A cysteine on a surface loop, with hydrophobic residues beside it and glutamates nearby, marks this site on a bacterial ferredoxin. The binder is a nanobody of 117 residues. Every structure here is computed, and every outcome comes from comparing predicted interfaces rather than from measurement.

Target sequence: MAFVVAEPCIKCKYTDCVEVCPVDCFHEGPNFLVIDPDECIDCTLCEPECPVTAIFREEELPEKWEHYTELNADLSQDWPVITEQKDPPPDADEWAEVEEKYEHLER

Starting nanobody: EVQLVESGGGLVQPGGSLTLSCAASGFTFSTAFLAWYRQAPGKKRELVAYILDDGKINYMKSVKGRFTISRDNAKNSVYLQMNSLRAEDTAVYYCAALDLTEKELYWGQGTLVTVSS

Computed backbone of the complex, before any changes:
Amino acid sequence: MAFVVAEPCIKCKYTDCVEVCPVDCFHEGPNFLVIDPDECIDCTLCEPECPVTAIFREEELPEKWEHYTELNADLSQDWPVITEQKDPPPDADEWAEVEEKYEHLER
Amino acid sequence: EVQLVESGGGLVQPGGSLTLSCAASGFTFSTAFLAWYRQAPGKKRELVAYILDDGKINYMKSVKGRFTISRDNAKNSVYLQMNSLRAEDTAVYYCAALDLTEKELYWGQGTLVTVSS
């Protein structure tokens, strides 16, 4: 199975997880990251690196976020690969504890 | 052929220490990410610690301050120093290597650590 980037990443996009991915399976959008499930090798290194705890094993994803599994697969087909950590958006810390961010996702 | 061979497991009393070693061959060790995982009876395998090729290290919260991961590229080896051992540290410990060139995760066969009075 693969790991999934869920709602806490929206508007935060800290990218710490990108640095530790050995297979470059992360893809970036304007304010969100996704994992290509076909490239992920289930090493788990990215999960503890996320400052907002946005990365979950697919089978451990909270029920409220189950739709992020398909969202990650779909967006990874369109979004470019990110291979190096970047500075987060300037207001990332303001959004770090904000809930229900799906409406803020930028495609 | 890729090989990862763990050693150093055994029975130890709470509060004790063990050093796990993992000898590697068959891939480019110096550019690989190295990790220790463990699996307790009835539990999923979980990440314990990792060390990247550039020396970046992280630990699971429950072992931070008690365990130390290190690597010796000259000996193609990775180590886990385990101090202040507790009963909940009882598990089979697995060495793993993440080969960035082949994009593969390689596993050792595991070494049992039992922490018991």

Numbering runs sequentially along each chain and follows no antibody scheme. In the starting model, the nanobody's CDR1 meets target Val20 and Pro22, CDR2 reaches Glu19, Val20, Leu45 and Glu49, and CDR3 covers Pro22, Val23, Leu45 and the cysteine, Cys43. Each variant is built on the working design, the best so far, and compared with it.

## Variant 1: Y50M/L105H

The predicted verdict on Y50M/L105H is greatly reduced binding. Binder Tyr50 in CDR2 rests on target Val20 and Leu45 and hydrogen-bonds to Glu49, while binder Leu105 in CDR3 lies against target Cys43. The variant has no reliable modelled placement, and the damage cannot be divided between the mutations. Both are dropped.

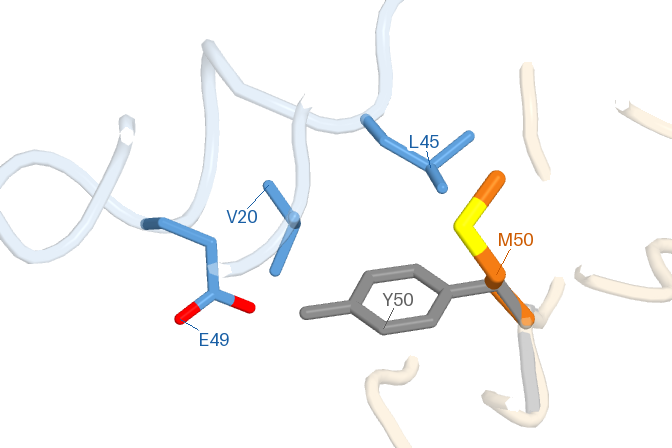
Y50M laid onto the earlier pose, with the old side chain gray, the new one orange and target Val20, Leu45 and Glu49 blue. Only one of the repeated predictions is pictured each time, with dashes for its possible hydrogen bonds; the description keeps to bonds found in a majority of the models.

## Variant 2: Y50N

The Y50N change is predicted to hurt binding badly, and no convincing complex emerges. Asparagine can form hydrogen bonds, but it is short and polar, so it probably cannot replace the ring that covers target Val20 and Leu45. The binder keeps Tyr50.

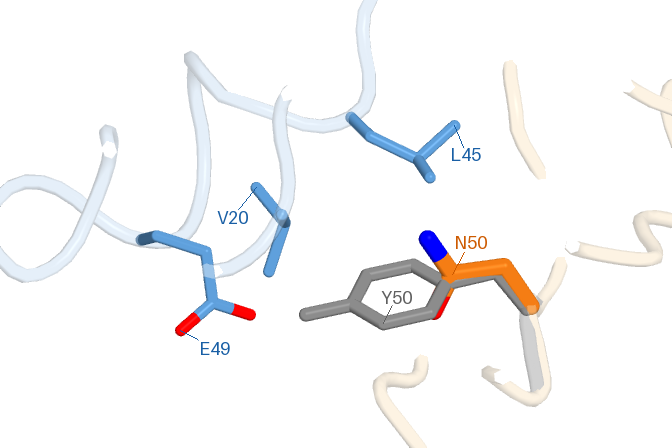
Y50N laid onto the earlier pose, beside target Val20, Leu45 and Glu49.

## Variant 3: Y50F/L105I

Think of Y50F/L105I as a predicted upgrade to binding. Binder Phe50 still covers target Val20 and Leu45, and now leans on Glu49 in place of the hydrogen bond. Binder Ile105 only grazes target Ile41 and Cys43. The ring at position 50 seems to matter more than its hydroxyl, although neither mutation can claim the gain alone. This becomes the working design.

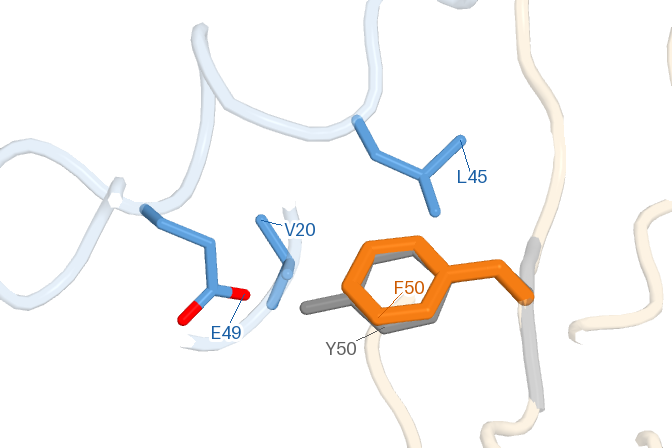
Y50F with target Val20, Leu45 and Glu49.

## Variant 4: K103R

The computed binding outlook for K103R is negative. Binder Lys103 in CDR3 rests against target Val23. Arginine keeps that contact, adds hydrogen bonds to the backbones of target Val23 and Glu39, and forms a salt bridge with Glu39. These contacts look favorable and do not explain the loss, a reminder that added bonds need not improve a design. The lysine stays.

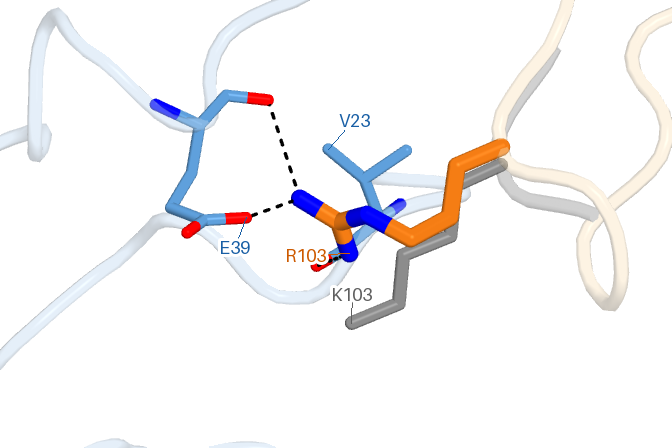
K103R with target Val23 and Glu39.

## Variant 5: F50G/L52I

For F50G/L52I, the verdict is sharply reduced binding in the model. Binder Phe50 and Leu52, both in CDR2, share target Val20 in the working design, but the variant finds no dependable position. Glycine removes the ring and makes the backbone more flexible, a plausible cause, though the isoleucine may contribute. Neither is kept.

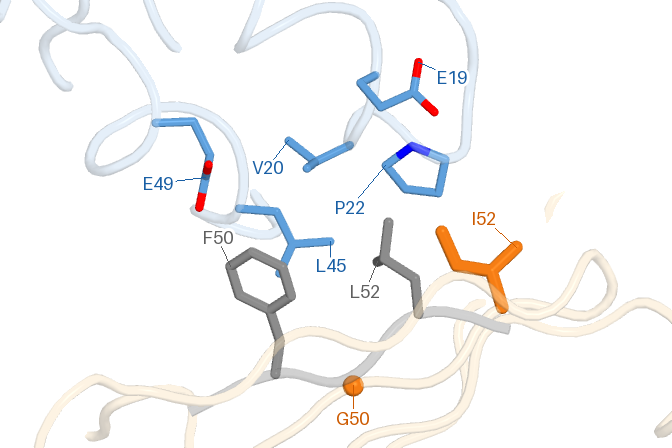
F50G/L52I among target Glu19, Val20, Pro22, Leu45 and Glu49.

## Variant 6: L98W

The L98W change is expected to hurt binding severely. Binder Leu98 in CDR3 nestles among target Pro22, Cys43 and Leu45, and with tryptophan the docking becomes uncertain. Both side chains are hydrophobic, so the likely problem is fitting a broad, rigid indole into that space. The leucine remains.

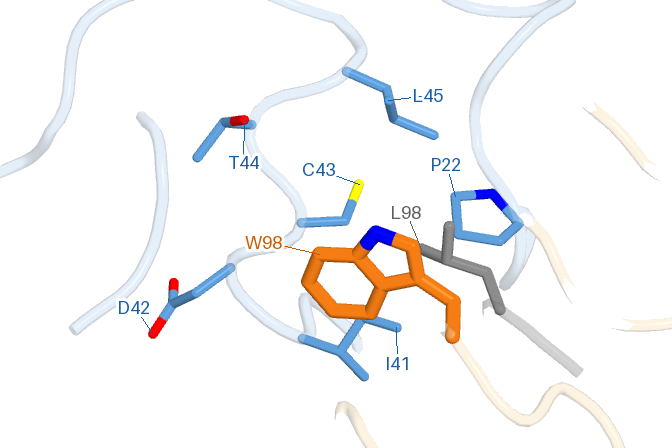
L98W near target Pro22, Ile41, Cys43 and Leu45.

## Variant 7: F33Y/F50Y/L98I

Think of F33Y/F50Y/L98I as roughly neutral for predicted binding. In CDR1, binder Tyr33 keeps the phenylalanine's contact with target Pro22 but trades Val20 for Leu45. Binder Tyr50 regains its hydrogen bond to target Glu49, and binder Ile98 touches the same residues as leucine. Framework Arg45 also gains a backbone hydrogen bond to target Arg57. The effects may be small or may cancel, and the working design is unchanged.

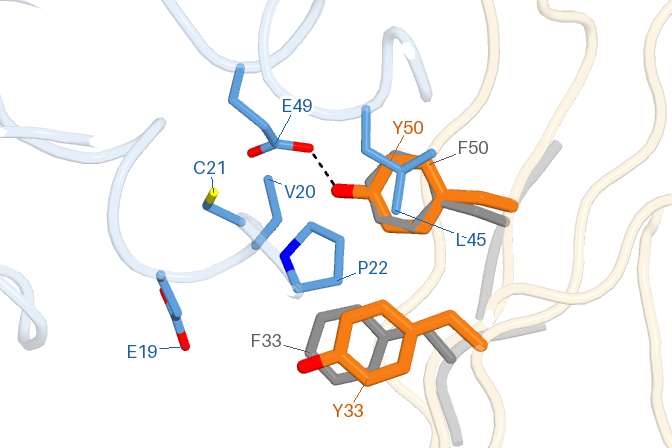
F50Y and F33Y near target Val20, Pro22, Leu45 and Glu49.

## Variant 8: N58D/L98G

The predicted binding outlook for N58D/L98G is strongly negative. Binder Asn58 in CDR2 hydrogen-bonds to target Glu49, whereas aspartate sets a negative charge against it. Binder Gly98 gives up the leucine's hold on target Pro22, Cys43 and Leu45. Other contacts rearrange, and binder Lys56 loses its salt bridge to target Glu49. Repulsion and an emptied hydrophobic space could both contribute, and neither mutation is retained.

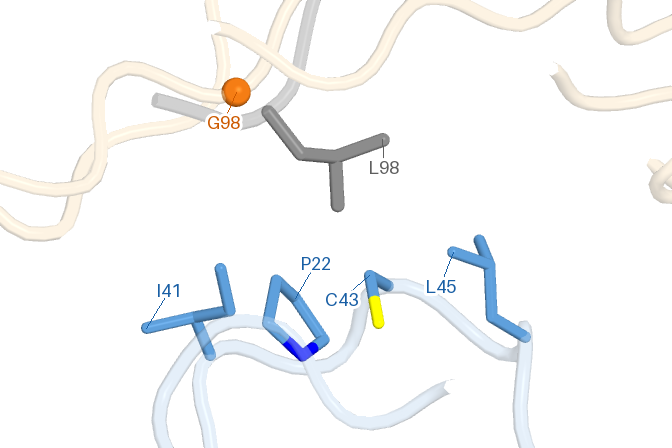
L98G with target Pro22, Ile41, Cys43 and Leu45.

## Variant 9: L52T/L98F/K103N

The modelled verdict on L52T/L98F/K103N is much weaker binding. The original side chains together cover target Val20, Pro22, Val23, Cys43 and Leu45, and their replacements cannot be placed with confidence. Threonine and asparagine offer less nonpolar surface, while phenylalanine may crowd position 98, as suspected for tryptophan. All three are discarded.

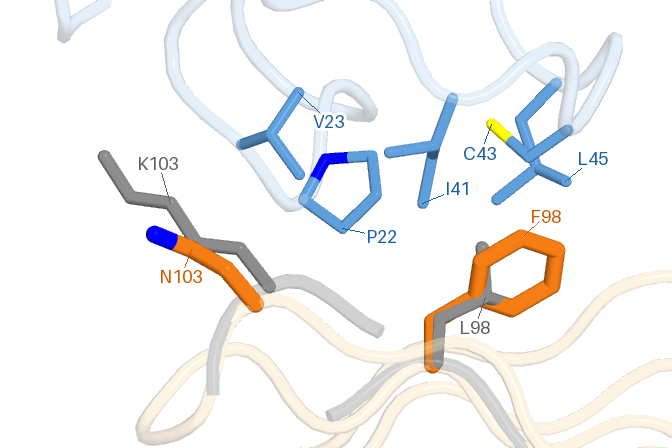
L98F and K103N laid onto the earlier pose, near target Pro22, Val23, Cys43 and Leu45.

## Variant 10: F33N

The F33N change greatly hurts predicted binding. Binder Phe33 lies across target Val20 and Pro22, and with asparagine no trustworthy arrangement is found. A small amide is presumably a poor partner for these nonpolar side chains, particularly proline, which often stacks well against aromatic rings. The mutation is dropped.

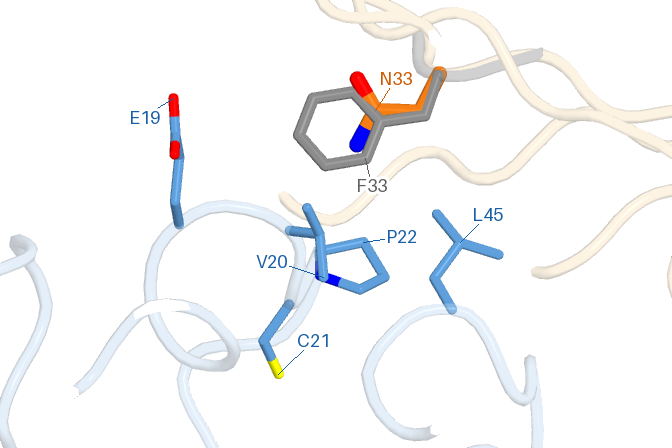
F33N laid onto the earlier pose, near target Val20, Pro22 and Leu45.

## Variant 11: F33Y/L98I/D99I

Think of F33Y/L98I/D99I as an upgrade to modelled binding. Binder Tyr33 and Ile98 both meet target Pro22 and Leu45, letting go of Val20 and Cys43 respectively, and binder Asn58 gains a hydrogen bond to the backbone of target Pro48. Position 99 in CDR3 has no lasting target contact before or after.

This differs from the neutral variant 7 only in carrying Phe50 and Ile99. Removing a negative charge may suit the acidic target, but that effect is not isolated. All three mutations enter the working design.

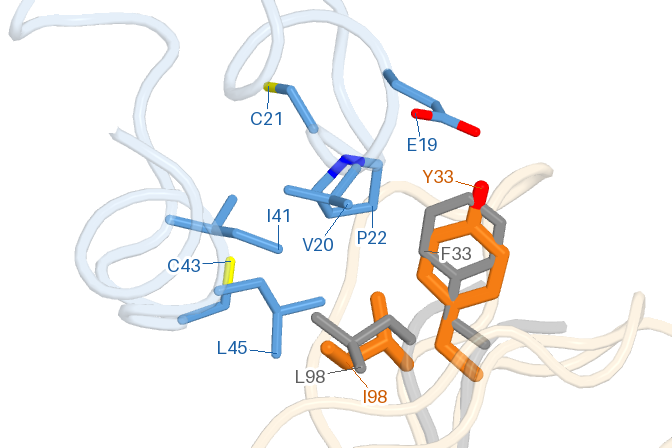
F33Y and L98I near target Val20, Pro22, Cys43 and Leu45.

## Variant 12: K56V

For K56V, the computed binding outlook is negative. Binder Lys56 in CDR2 lays its chain along target Glu19 and Val20 and ends in a salt bridge to Glu49. Valine makes no consistent contact, which suggests that reach and positive charge both count here. The lysine is kept.

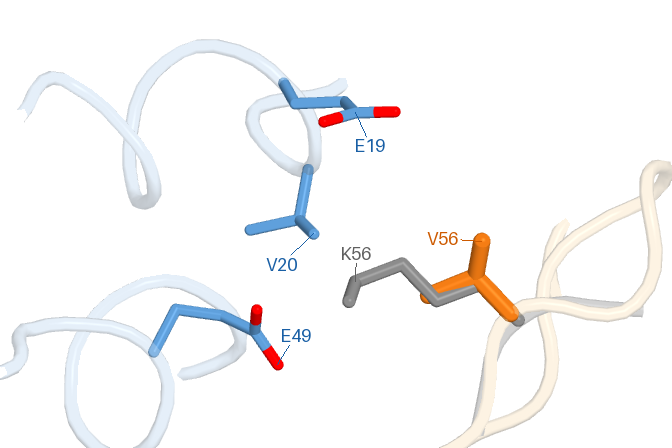
K56V with target Glu19, Val20 and Glu49.

## Variant 13: K56R/N58V/I105W

The verdict on K56R/N58V/I105W is a large drop in predicted binding. In the working design, binder Lys56 and Asn58 both engage target Glu49, and binder Ile105 sits against target Ile41 and Cys43. The variant's placement is too uncertain to read. Arginine preserves the charge, but valine's side chain cannot hydrogen-bond and tryptophan adds considerable bulk. The cause is unresolved, and none is adopted.

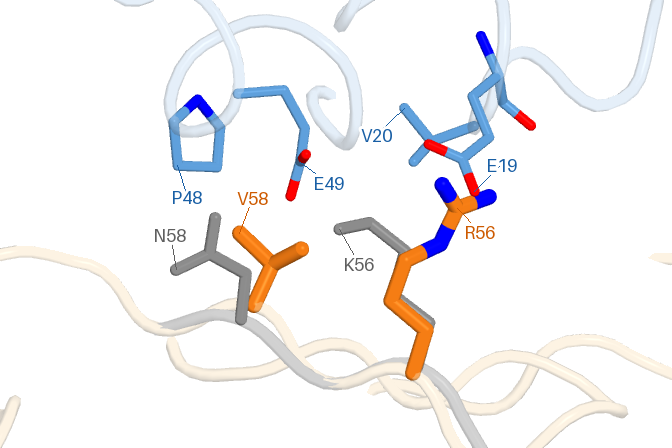
K56R and N58V laid onto the earlier pose, with target Glu19, Val20, Pro48 and Glu49.

## Variant 14: D54K

The D54K change is predicted to help binding. Binder Asp54 in CDR2 sits close to target Glu19, one negative charge facing another. Lysine forms no steady contact, and binder Tyr33 even slips off target Leu45. The gain therefore probably comes from relieving repulsion, perhaps with some longer-range attraction to the acidic surface. Lys54 joins the working design.

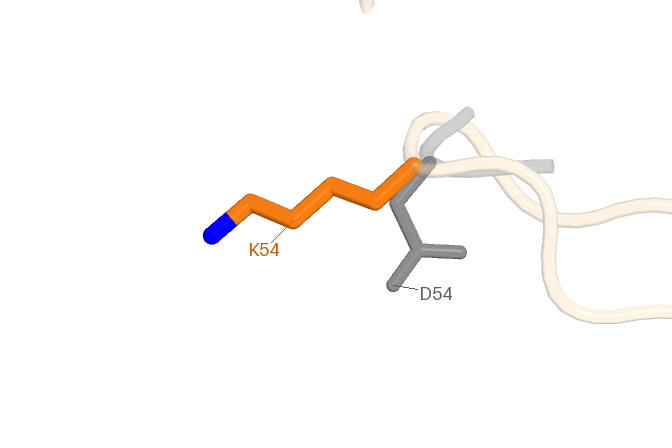
D54K, with no target residue near enough to be drawn.

## Variant 15: F50Y/L100P/K103R

Think of F50Y/L100P/K103R as an expected downgrade to binding. Binder Tyr50 recovers the hydrogen bond to target Glu49, binder Pro100 in CDR3 touches target Pro22 as leucine does, and binder Arg103 again adds bonds to target Val23 and Glu39. The contacts leave the decline unexplained, though K103R is also unfavorable alone in variant 4. The working design stands.

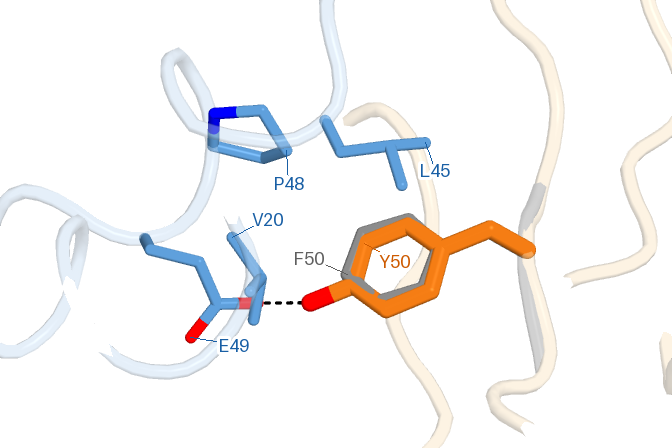
F50Y with target Val20, Leu45, Pro48 and Glu49.

## Variant 16: Y33E/N58S/L100I

The modelled binding outlook for Y33E/N58S/L100I is very poor. Where binder Tyr33 rests on target Pro22, glutamate merely brushes Val20, Pro22 and Leu45. Binder Ser58 preserves the hydrogen bond to target Glu49, and binder Ile100 stays on target Pro22. Suspicion falls on exchanging a ring for a charge over nonpolar surface, although that mutation is not tested alone. None carries forward.

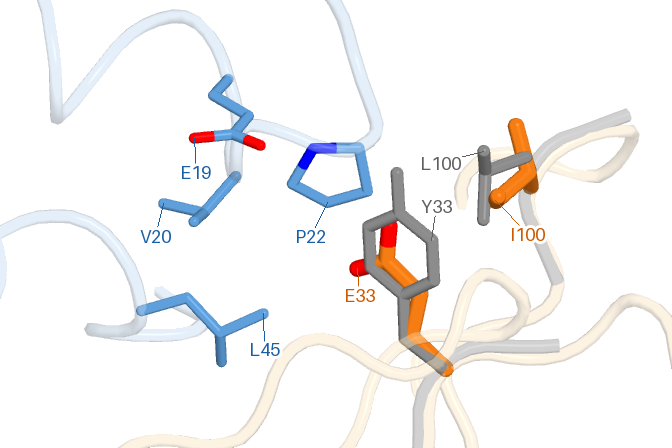
Y33E and L100I with target Glu19, Val20, Pro22 and Leu45.

## Variant 17: F50Y/I99D/I105L

The computed verdict on F50Y/I99D/I105L is reduced binding. All three restore starting residues. Binder Tyr50 hydrogen-bonds to target Glu49 but loses Val20, while binder Leu105 reaches target Cys43, which the isoleucine no longer steadily touches. Position 99 remains out of contact. The restored negative charge or the altered packing could be responsible, and the working design is retained.

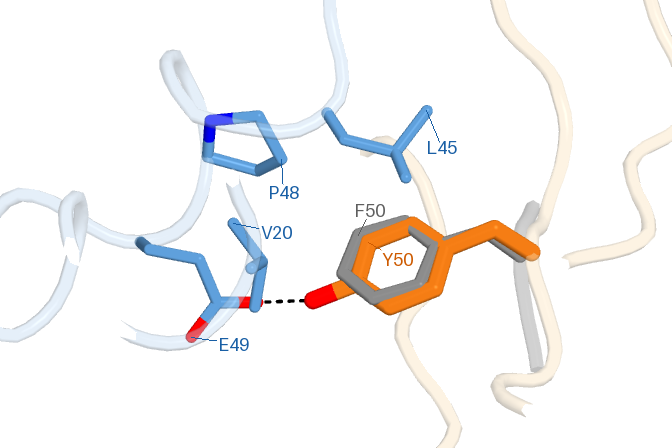
F50Y beside target Val20, Leu45, Pro48 and Glu49.

## Variant 18: K56E/L100I

The K56E/L100I change hurts predicted binding. Binder Glu56 loses the lysine's contacts with target Glu19 and Val20 and replaces the salt bridge to Glu49 with a like-charge pairing. Binder Ile100 maintains contact with target Pro22. The charge reversal is the likelier cause, consistent with the cost of losing this lysine in variant 12. Both mutations are dropped.

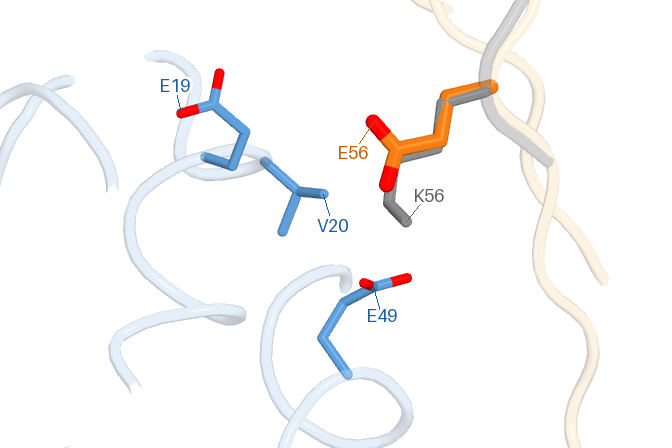
K56E with target Glu19, Val20 and Glu49.

## Variant 19: K56Q/I98E/L100N

Think of K56Q/I98E/L100N as a major downgrade to predicted binding. No credible bound arrangement emerges. Glutamine cannot reproduce the salt bridge from binder Lys56 to target Glu49. Glutamate puts a charge where binder Ile98 meets target Pro22, Cys43 and Leu45, and asparagine replaces the leucine on Pro22. Any of these could contribute, and none is kept.

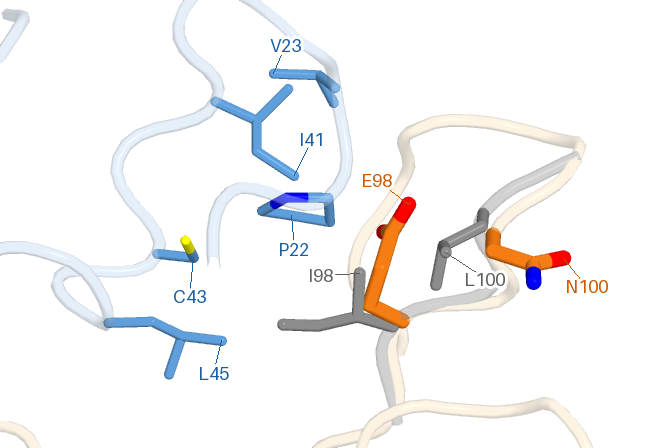
I98E and L100N laid onto the earlier pose, near target Pro22, Val23, Cys43 and Leu45.

## The resulting design

The best design overall is variant 14, which carries F33Y/Y50F/D54K/L98I/D99I/L105I. It is predicted to bind far better than the starting nanobody, and its interface is modelled with confidence.

Final sequence: EVQLVESGGGLVQPGGSLTLSCAASGFTFSTAYLAWYRQAPGKKRELVAFILDKGKINYMKSVKGRFTISRDNAKNSVYLQMNSLRAEDTAVYYCAAIILTEKEIYWGQGTLVTVSS

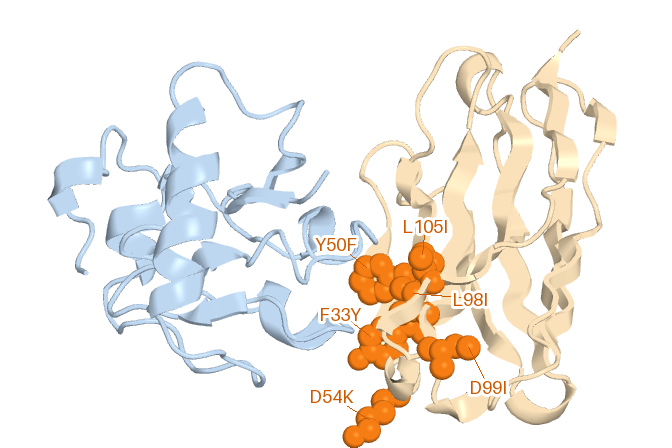
The final complex, with the target pale blue, the binder pale orange and the side chains that differ from the start as orange spheres.

## What this target wants from a binder

The predictions favor well-fitted hydrophobic cover over target Val20, Pro22, Cys43 and Leu45. That means aromatic rings at binder positions 33 and 50, with tyrosine and phenylalanine respectively in the best design, and a medium aliphatic residue, leucine or isoleucine, at 98. Binder Leu52, Leu100 and Lys103 extend the cover on target Val20, Pro22 and Val23 respectively. The framework also takes part, though it is never varied: binder Tyr37 hydrogen-bonds to the backbone of target Cys43, binder Leu47 rests on target Thr44, Leu45 and Pro48, and binder Lys44 pairs with target Glu59.

Around that patch, the predictions favor respecting the target's negative charge. Target Glu49 is best served by lysine at binder position 56 and a hydrogen-bond donor such as asparagine at 58. At binder position 54, lysine does better than an aspartate facing target Glu19, even without a direct contact.

The models argue against replacing the rings at 33 or 50 with small or charged side chains, and against acidic residues at 54, 56 or 58. Every variant with an aromatic, glycine or glutamate at 98 fares far worse, although only tryptophan is tested alone. Extra polar contacts are no guarantee either: arginine at 103 adds them, yet the predictions favor lysine.